The starting design was a 67-residue minibinder, with two helices lying against a Rap1a immunity protein domain-containing protein from Glaciimonas immobilis.

The target sequence, possibly a single domain: MQLLKFSLAAIFFILMSGESSADGGNIYYSGNNLMRWIGSDDRINASRPTGGDFLDSGTLIGYVTGSSDAFSGYLFCPPSGATVGQLMAVTKKYVSDRPARWNESASDLVIDALKDAFPCAKRK

The starting binder: SKKLIKKLKKLKEQIKEMIKTAKEMKKEIRKSIKKNGPDSEETKKLIRMYIAYMGYMYYSVPKQLLN

Co-folded model of the target and the binder:
Amino acid sequence: MQLLKFSLAAIFFILMSGESSADGGNIYYSGNNLMRWIGSDDRINASRPTGGDFLDSGTLIGYVTGSSDAFSGYLFCPPSGATVGQLMAVTKKYVSDRPARWNESASDLVIDALKDAFPCAKRK
Amino acid sequence: SKKLIKKLKKLKEQIKEMIKTAKEMKKEIRKSIKKNGPDSEETKKLIRMYIAYMGYMYYSVPKQLLN
Repeated sequence: MQLLKFSLAAIFFILMSGESSADGGNIYYSGNNLMRWIGSDDRINASRPTGGDFLDSGTLIGYVTGSSDAFSGYLFCPPSGATVGQLMAVTKKYVSDRPARWNESASDLVIDALKDAFPCAKRK
Repeated sequence: SKKLIKKLKKLKEQIKEMIKTAKEMKKEIRKSIKKNGPDSEETKKLIRMYIAYMGYMYYSVPKQLLN
């Protein structure tokens, strides 16, 4: 008898597997998707947003806060007073300023943005 | 309302499972950092998966509350 697990992780994996396996790498989303989410997030504050704008903003927030929760103190070192809004702002600027990198992994770009803004102190 | 309370309890259980899965993914990333280094393609692949999952968490929870 096989135990079927209908967790959100299983649903996520099924959805990602069905997206397409022919993209040449497991990047999930690119800098082009980040730019769309950035645009959607900006619209929430500036105009009457759609439901899709809120979902895009949520995805962007998940990317930034997920990176910070897992890797602050390890890959990058934000100061103790850094807010989610500040992390979002440095990420938006970094990606927006680098259109030559928009074909790259969204996750890689977010990590690199936070490394650039908040390098950890060099020991030794 | 009883209906809303049941919905919130069910969502709470789903969030618990998602957090547990995220913790497991972080463990796999830490293993890969140790084995392959933080800049290896194997580690980057795992990081991409984890961060995409975190994006899905922040997408899906609000979506369920709107419905």

The binder's first helix touched target L8, A9, A70 and F71. Its second helix made most of the contacts, reaching target F12, Y28, Y63 and I111, and binder R48 formed a salt bridge with target D108. All structures and binding outcomes here came from computational prediction, not from measurement. Each variant was built on and compared with the baseline, the best design up to that point.

## Variant 1

M18→G + Y50→N scored far below the starting design. Binder M18 had rested on target L8, and Y50 on target A70; the variant could not be placed reliably. Both substitutions removed nonpolar surface, and glycine also tends to loosen helices, so either could have been responsible.

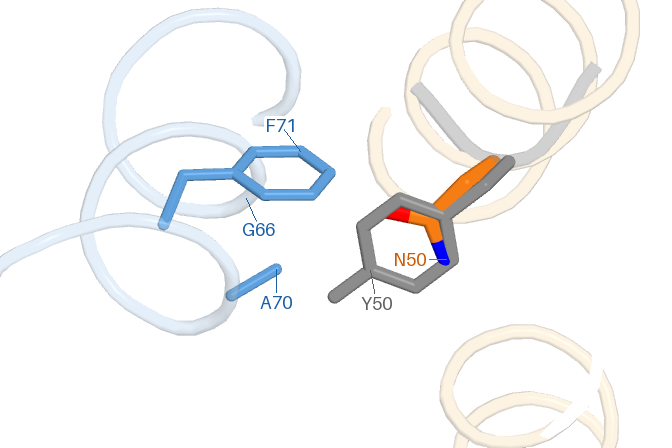
Y50→N laid onto the earlier pose near target G66, A70 and F71, with the old side chain gray, the new one orange and target residues blue. In every panel, a dashed line is a polar contact in that particular model; the text goes by what most predictions agree on, which may be fewer bonds.

## Variant 2

I47→L + Y50→F + Y56→F also underperformed badly in silico. The original residues had contacted target F71, A70 and F12, respectively. These were conservative changes, a shifted branch and two lost hydroxyls, yet no dependable pose emerged, and the old contacts did not explain why.

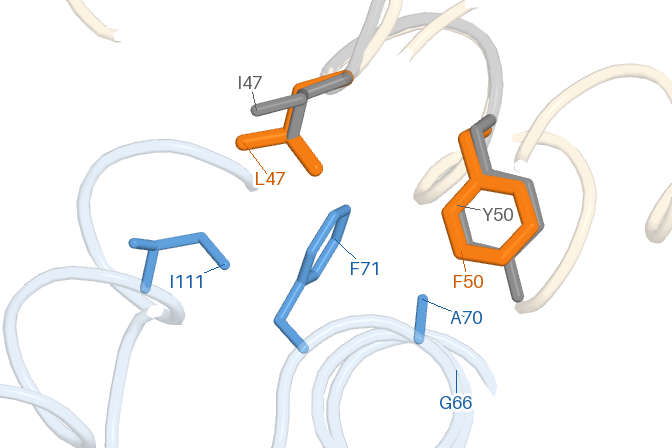
Y50→F and I47→L laid onto the earlier pose beside target A70, F71 and I111.

## Variant 3

Y50→Q + A52→V + Y56→W was predicted to destabilize the complex severely. Again the binder's placement was uncertain. Glutamine removed the ring that had met target A70, while valine and tryptophan added bulk where the binder had faced target F12, possibly crowding it.

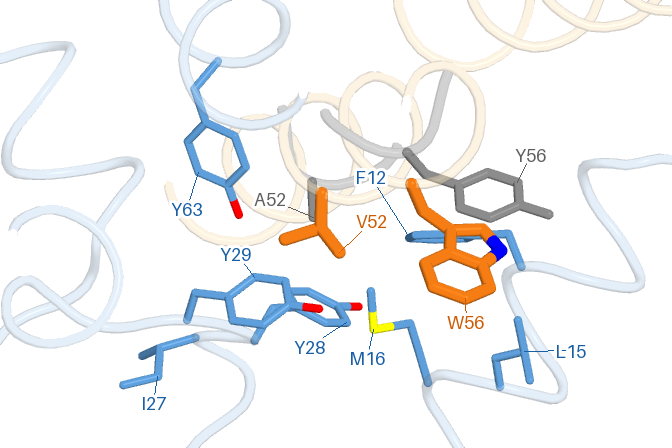
A52→V and Y56→W laid onto the earlier pose near target F12 and Y28.

## Variant 4

I51→L + A52→P outperformed the starting design in silico and became the baseline. Leucine kept isoleucine's contacts with target Y63, S107 and I111 and added S67. Proline stayed on target Y28 but exchanged F12 for Y63. The pose shifted, letting binder R30 hydrogen-bond to the backbone of target D69 and binder D39 pair with target K115. The gain may have come from this repositioning.

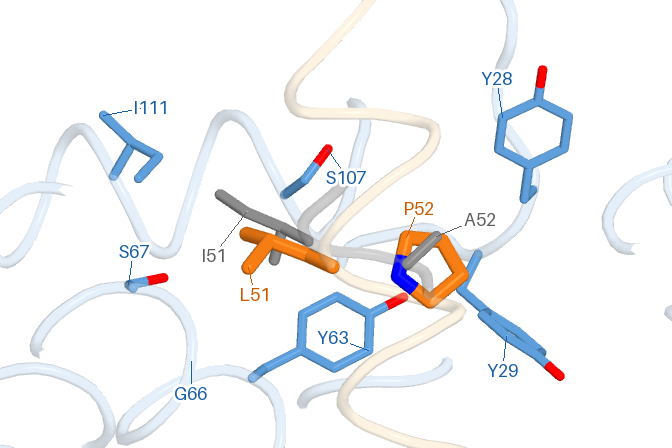
I51→L and A52→P among target Y28, Y63, S67 and I111.

## Variant 5

With Y58→F + Y59→A, predicted affinity was higher, and both were kept. Phenylalanine remained on target I61 and G62, though it left G58. Alanine retained target L55 and added T59, while binder Y50 reached target G66. Trimming these side chains perhaps let the helix settle against this glycine-rich surface.

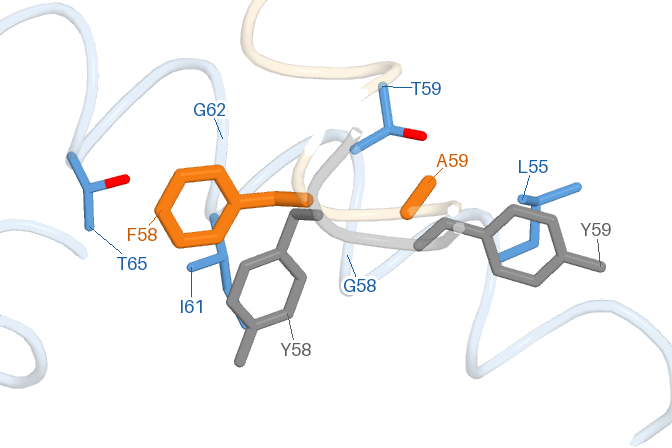
Y58→F and Y59→A against target L55, T59, I61 and G62.

## Variant 6

E13→R + I47→R scored level with the baseline and was not kept. Binder position 13 had no lasting target contact either way. R47 preserved isoleucine's packing on target F71 and I111, presumably through its aliphatic stem, and added a salt bridge to target D108 without a net predicted benefit.

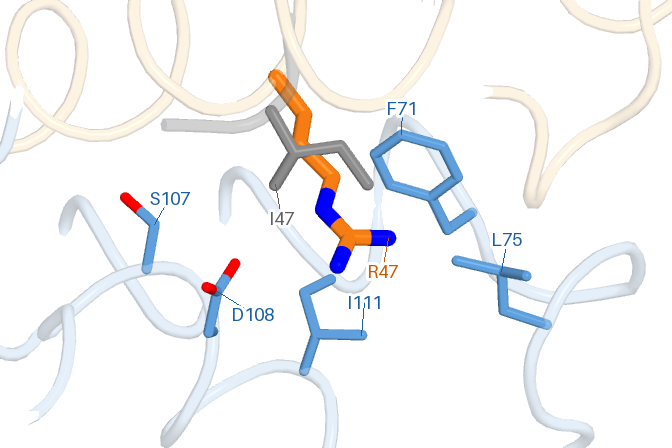
I47→R beside target F71, D108 and I111.

## Variant 7

D39→F + F58→W was expected to hurt greatly. No trustworthy pose was found. The binder's loop lost the charge that had paired with target K115, and tryptophan may have been too large for the spot over target I61 and G62.

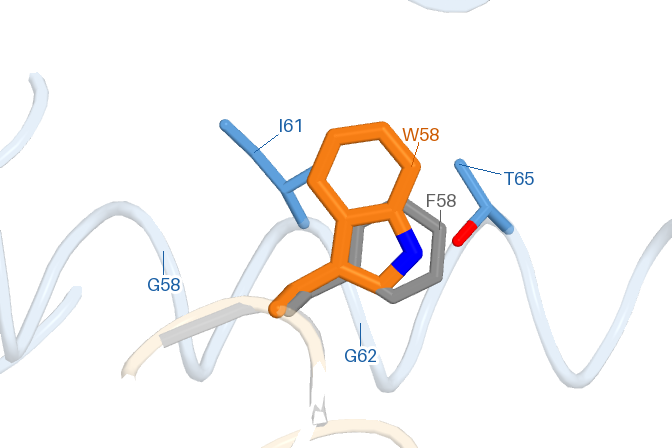
F58→W near target G58, I61, G62 and T65.

## Variant 8

Q14→E + K20→R + P52→N scored above the baseline and replaced it. Binder positions 14 and 20 made no persistent target contact before or after. Where proline had leaned on target Y28 and Y63, asparagine hydrogen-bonded to Y63 and to the backbone of target G25 and I27. The pose moved, and binder Y50 bonded to the backbone of target G66. Position 52 was the likeliest contributor, though it was not tested alone.

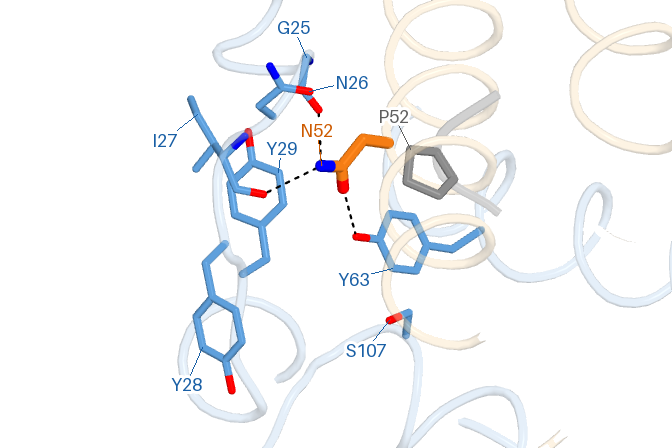
P52→N among target G25, I27, Y29 and Y63.

## Variant 9

N52→A + S60→Y was predicted to stabilize the complex, and both were carried forward. The restored alanine gave up asparagine's hydrogen bonds and nestled against target F12 and Y28. Tyrosine reached target L8, where serine had made no regular contact. As the pose shifted, binder E14 and M18 also met L8. Covering this nonpolar patch plausibly outweighed the lost bonds.

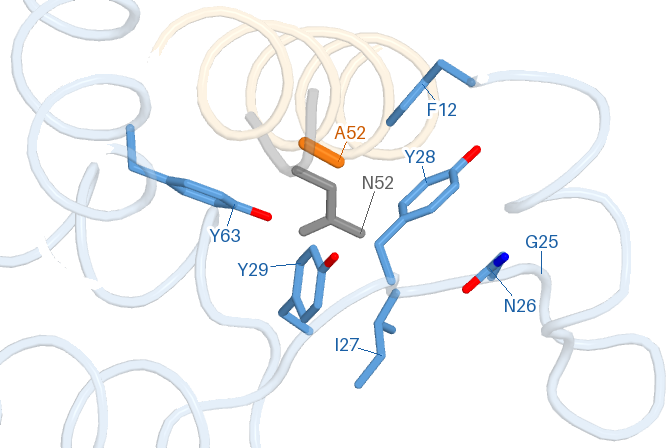
N52→A near target F12, Y28 and Y63.

## Variant 10

Predicted affinity was much lower for M25→I + A52→P + Y53→F. Isoleucine lost methionine's contact with target F13, proline traded target F12 and Y28 for Y63, and phenylalanine kept target F12 but lost A9. Binder E14 and M18 also left target L8. The same proline had been part of an earlier gain, so its effect probably depended on its neighbors.

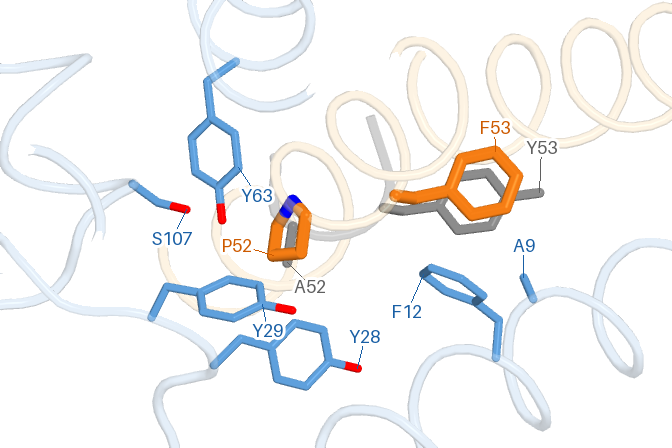
A52→P and Y53→F near target A9, F12, Y28 and Y63.

## Variant 11

I29→A + M49→A + P62→V outperformed the baseline in silico and took its place. A29 still touched target F71, and A49 kept target Y28 while releasing F13. Valine extended proline's contact with target F54 to L55. Binder R30 regained the backbone of target D69, and binder I33 met target F71. Smaller side chains may have allowed a closer approach, and removing proline may have steadied the second helix.

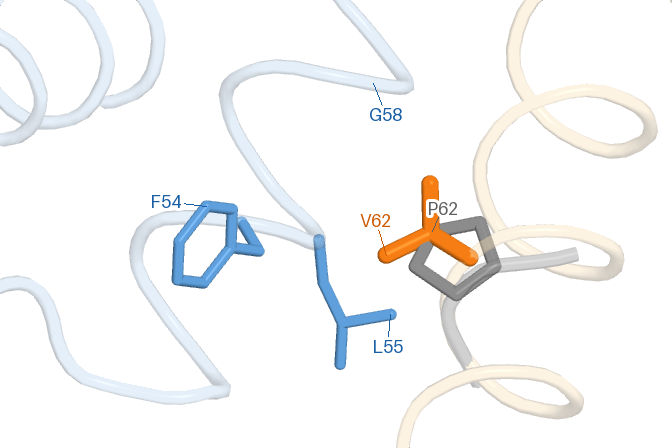
P62→V against target F54 and L55.

## Variant 12

A29→W + G55→M + F58→Y scored far below the baseline. The model could not settle on a pose. Binder A29 had faced target F71, and binder G55 had just grazed target G58, T59, G62 and Y63, so large replacements probably lacked room. Tyrosine at binder position 58, present in the starting design, was a less obvious suspect.

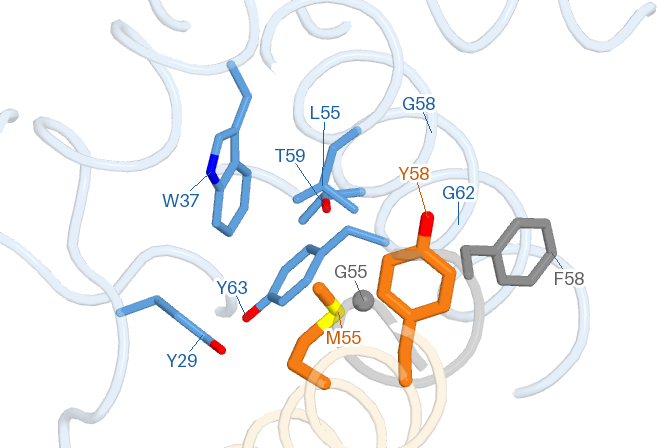
G55→M and F58→Y near target G58, T59, G62 and Y63.

## Variant 13

K26→Q + Y56→D left predicted affinity essentially unchanged, and the baseline stayed. Glutamine replaced lysine's salt bridge to target D69 with a hydrogen bond and still touched target A70. Aspartate gave up tyrosine's packing on target F12 but hydrogen-bonded to target Y29. The new polar contacts may have offset the losses.

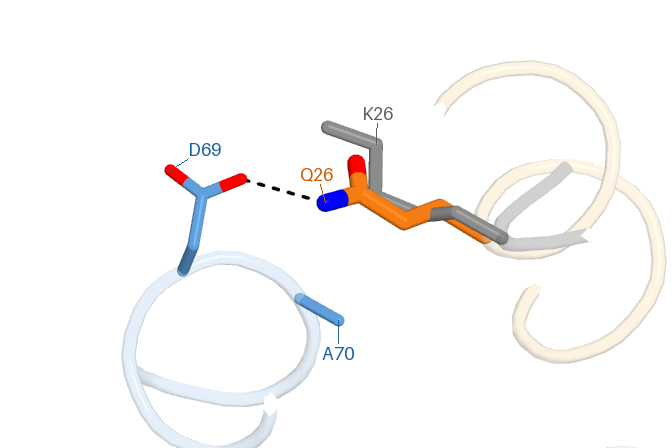
K26→Q beside target D69 and A70.

## Variant 14

R48→K + L51→R was predicted to destabilize the complex sharply. The pose became unreliable. Lysine preserved the charge with which binder R48 had paired with target D108. The likelier problem was the new arginine, which put a charge into leucine's largely nonpolar seat among target Y63, G66, S67, S107 and I111.

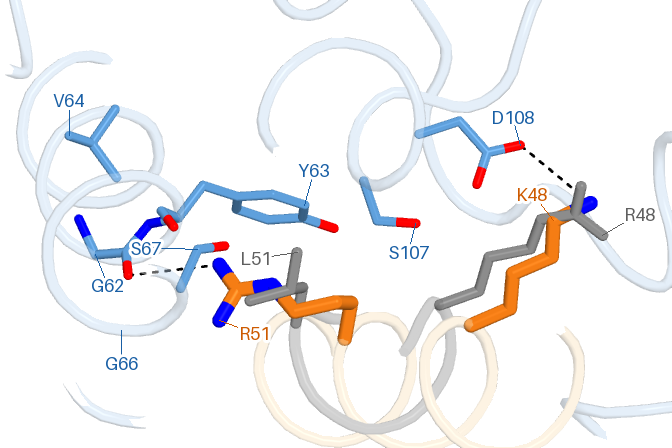
L51→R and R48→K near target Y63, S67, S107 and D108.

## Variant 15

R48→Q + L51→Y underperformed by a wide margin in silico. Glutamine kept target Y28 but lost I27 and the D108 salt bridge. Tyrosine left target G66, reached F71 and V110, and hydrogen-bonded to S67. Elsewhere, binder I47 lost target I111 and binder D39 lost target K115. Despite its new contacts, the ring may have been too bulky for leucine's site.

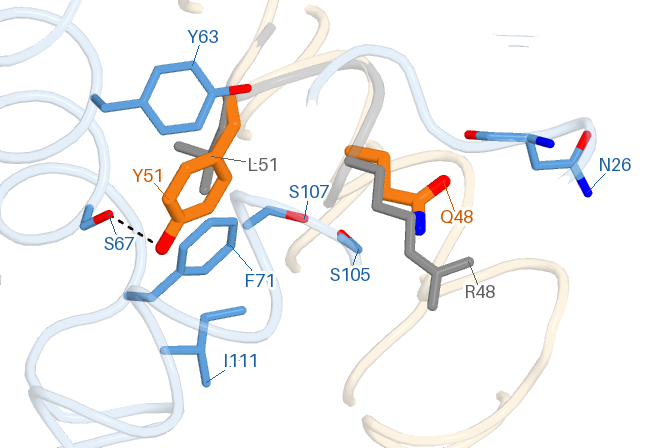
L51→Y and R48→Q near target Y63, S67, F71 and I111.

## Variant 16

E17→L + R48→M + A49→S was expected neither to help nor to hurt, and was set aside. Binder position 17 lost its faint contact with target S7 and L8, and serine touched target F13 instead of Y28. Methionine retained arginine's packing on target I27 and Y28. The salt bridges to target D108 and K115 both disappeared, suggesting that neither was essential and that position 51 mattered more in the previous two variants.

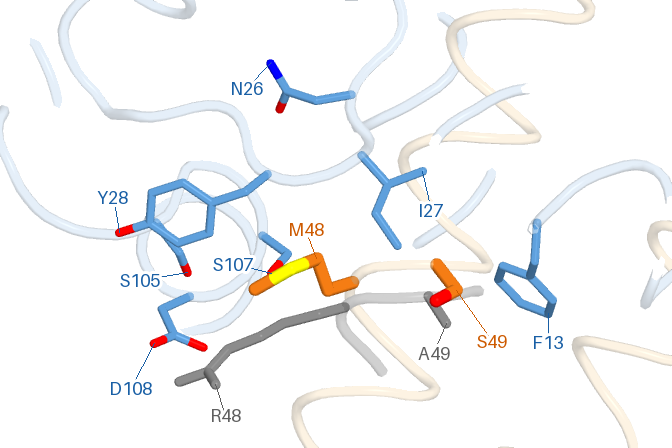
R48→M and A49→S near target F13, I27, Y28 and D108.

## Variant 17

For R30→E + A49→S + G55→A, predicted affinity fell steeply. Glutamate lost arginine's hydrogen bonds to the backbone of target D69 and A70, bringing a negative charge near an acidic residue. Serine hydrogen-bonded to target Y28, and alanine pressed on target Y63, while binder I47 and L51 both left target I111. Since S49 had just been tolerated, the charge reversal or the added methyl at position 55 seemed the likelier cause.

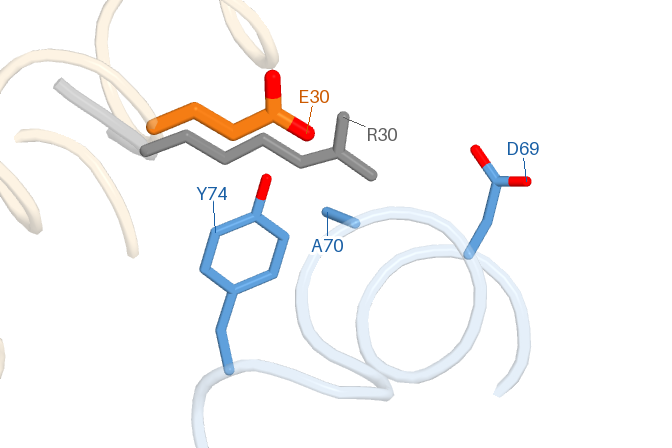
R30→E beside target D69, A70 and Y74.

## Variant 18

E14→M + Y50→S scored far below the baseline. Methionine maintained glutamate's contact with target L8, but serine held none of tyrosine's contacts with target G66, A70 and F71. Binder L51 also slipped off target G66. Losing the ring was the most plausible explanation.

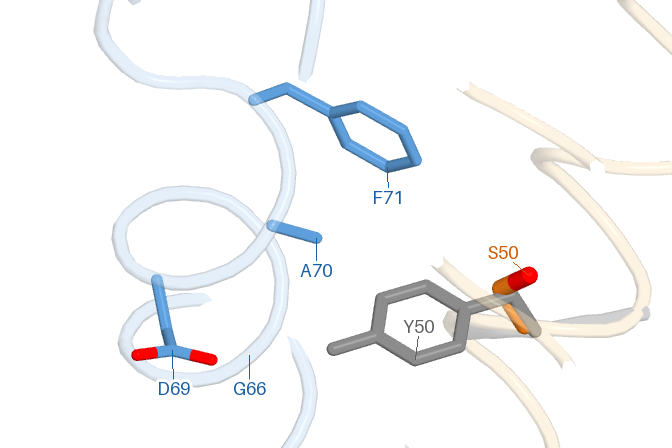
Y50→S near target G66, A70 and F71.

## Variant 19

I47→E + F58→P performed about as well as the baseline in silico and was not adopted. Glutamate still lay against target F71 and I111. Proline kept target G58 but lost I61 and G62, while binder Y50 regained its bond to the backbone of target G66. A ring at binder position 58 was apparently dispensable here.

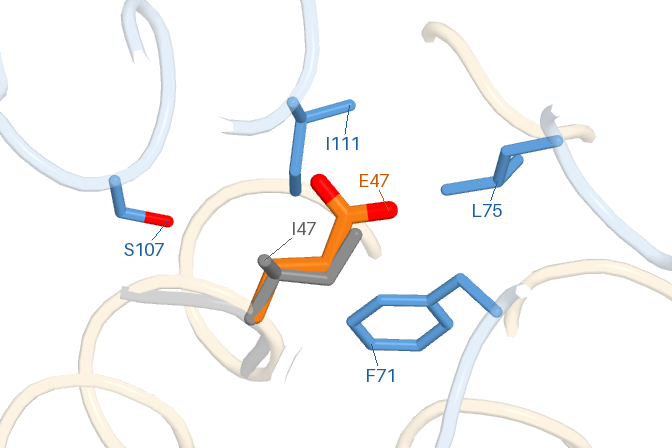
I47→E beside target F71 and I111.

## What the predictions favored

Variant 11 was the best design overall, scoring far above the start with a confidently modelled interface. It carried Q14→E + K20→R + I29→A + M49→A + I51→L + Y58→F + Y59→A + S60→Y + P62→V.

Its sequence: SKKLIKKLKKLKEEIKEMIRTAKEMKKEARKSIKKNGPDSEETKKLIRAYLAYMGYMFAYVVKQLLN

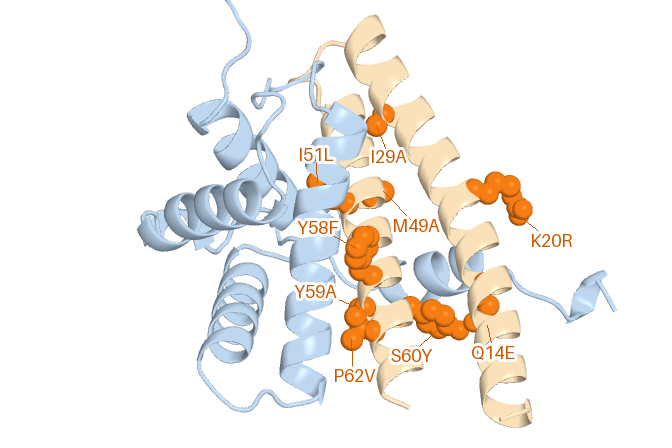
The whole final complex, with the target pale blue, the binder pale orange and side chains that differ from the start as orange spheres.

Because substitutions came in groups, these preferences remained inferences. At the center, the predictions favored tyrosine at binder position 50, over target G66, A70 and F71, and leucine at 51, between target Y63 and I111. Every variant that replaced Y50 scored far lower, even with phenylalanine, as did those with arginine or tyrosine at 51.

Around that core, they favored small side chains: glycine at binder position 55 and alanine at 29, 49, 52 and 59. Toward the edges, they favored binder M18 and Y60 over target L8, binder M25 and Y53 on the target's A9 to F13 patch, binder V62 on target F54 and L55, and binder R30 against the backbone of target D69 and A70.

Binder positions 26, 47, 48, 56 and 58 accepted some quite different side chains, and individual salt bridges seemed to matter little. The changes to avoid, by these predictions, were replacing Y50, putting charge or a ring at 51, making 30 acidic, and adding bulk at 29, 55 or 58, where the binder lay close against the target.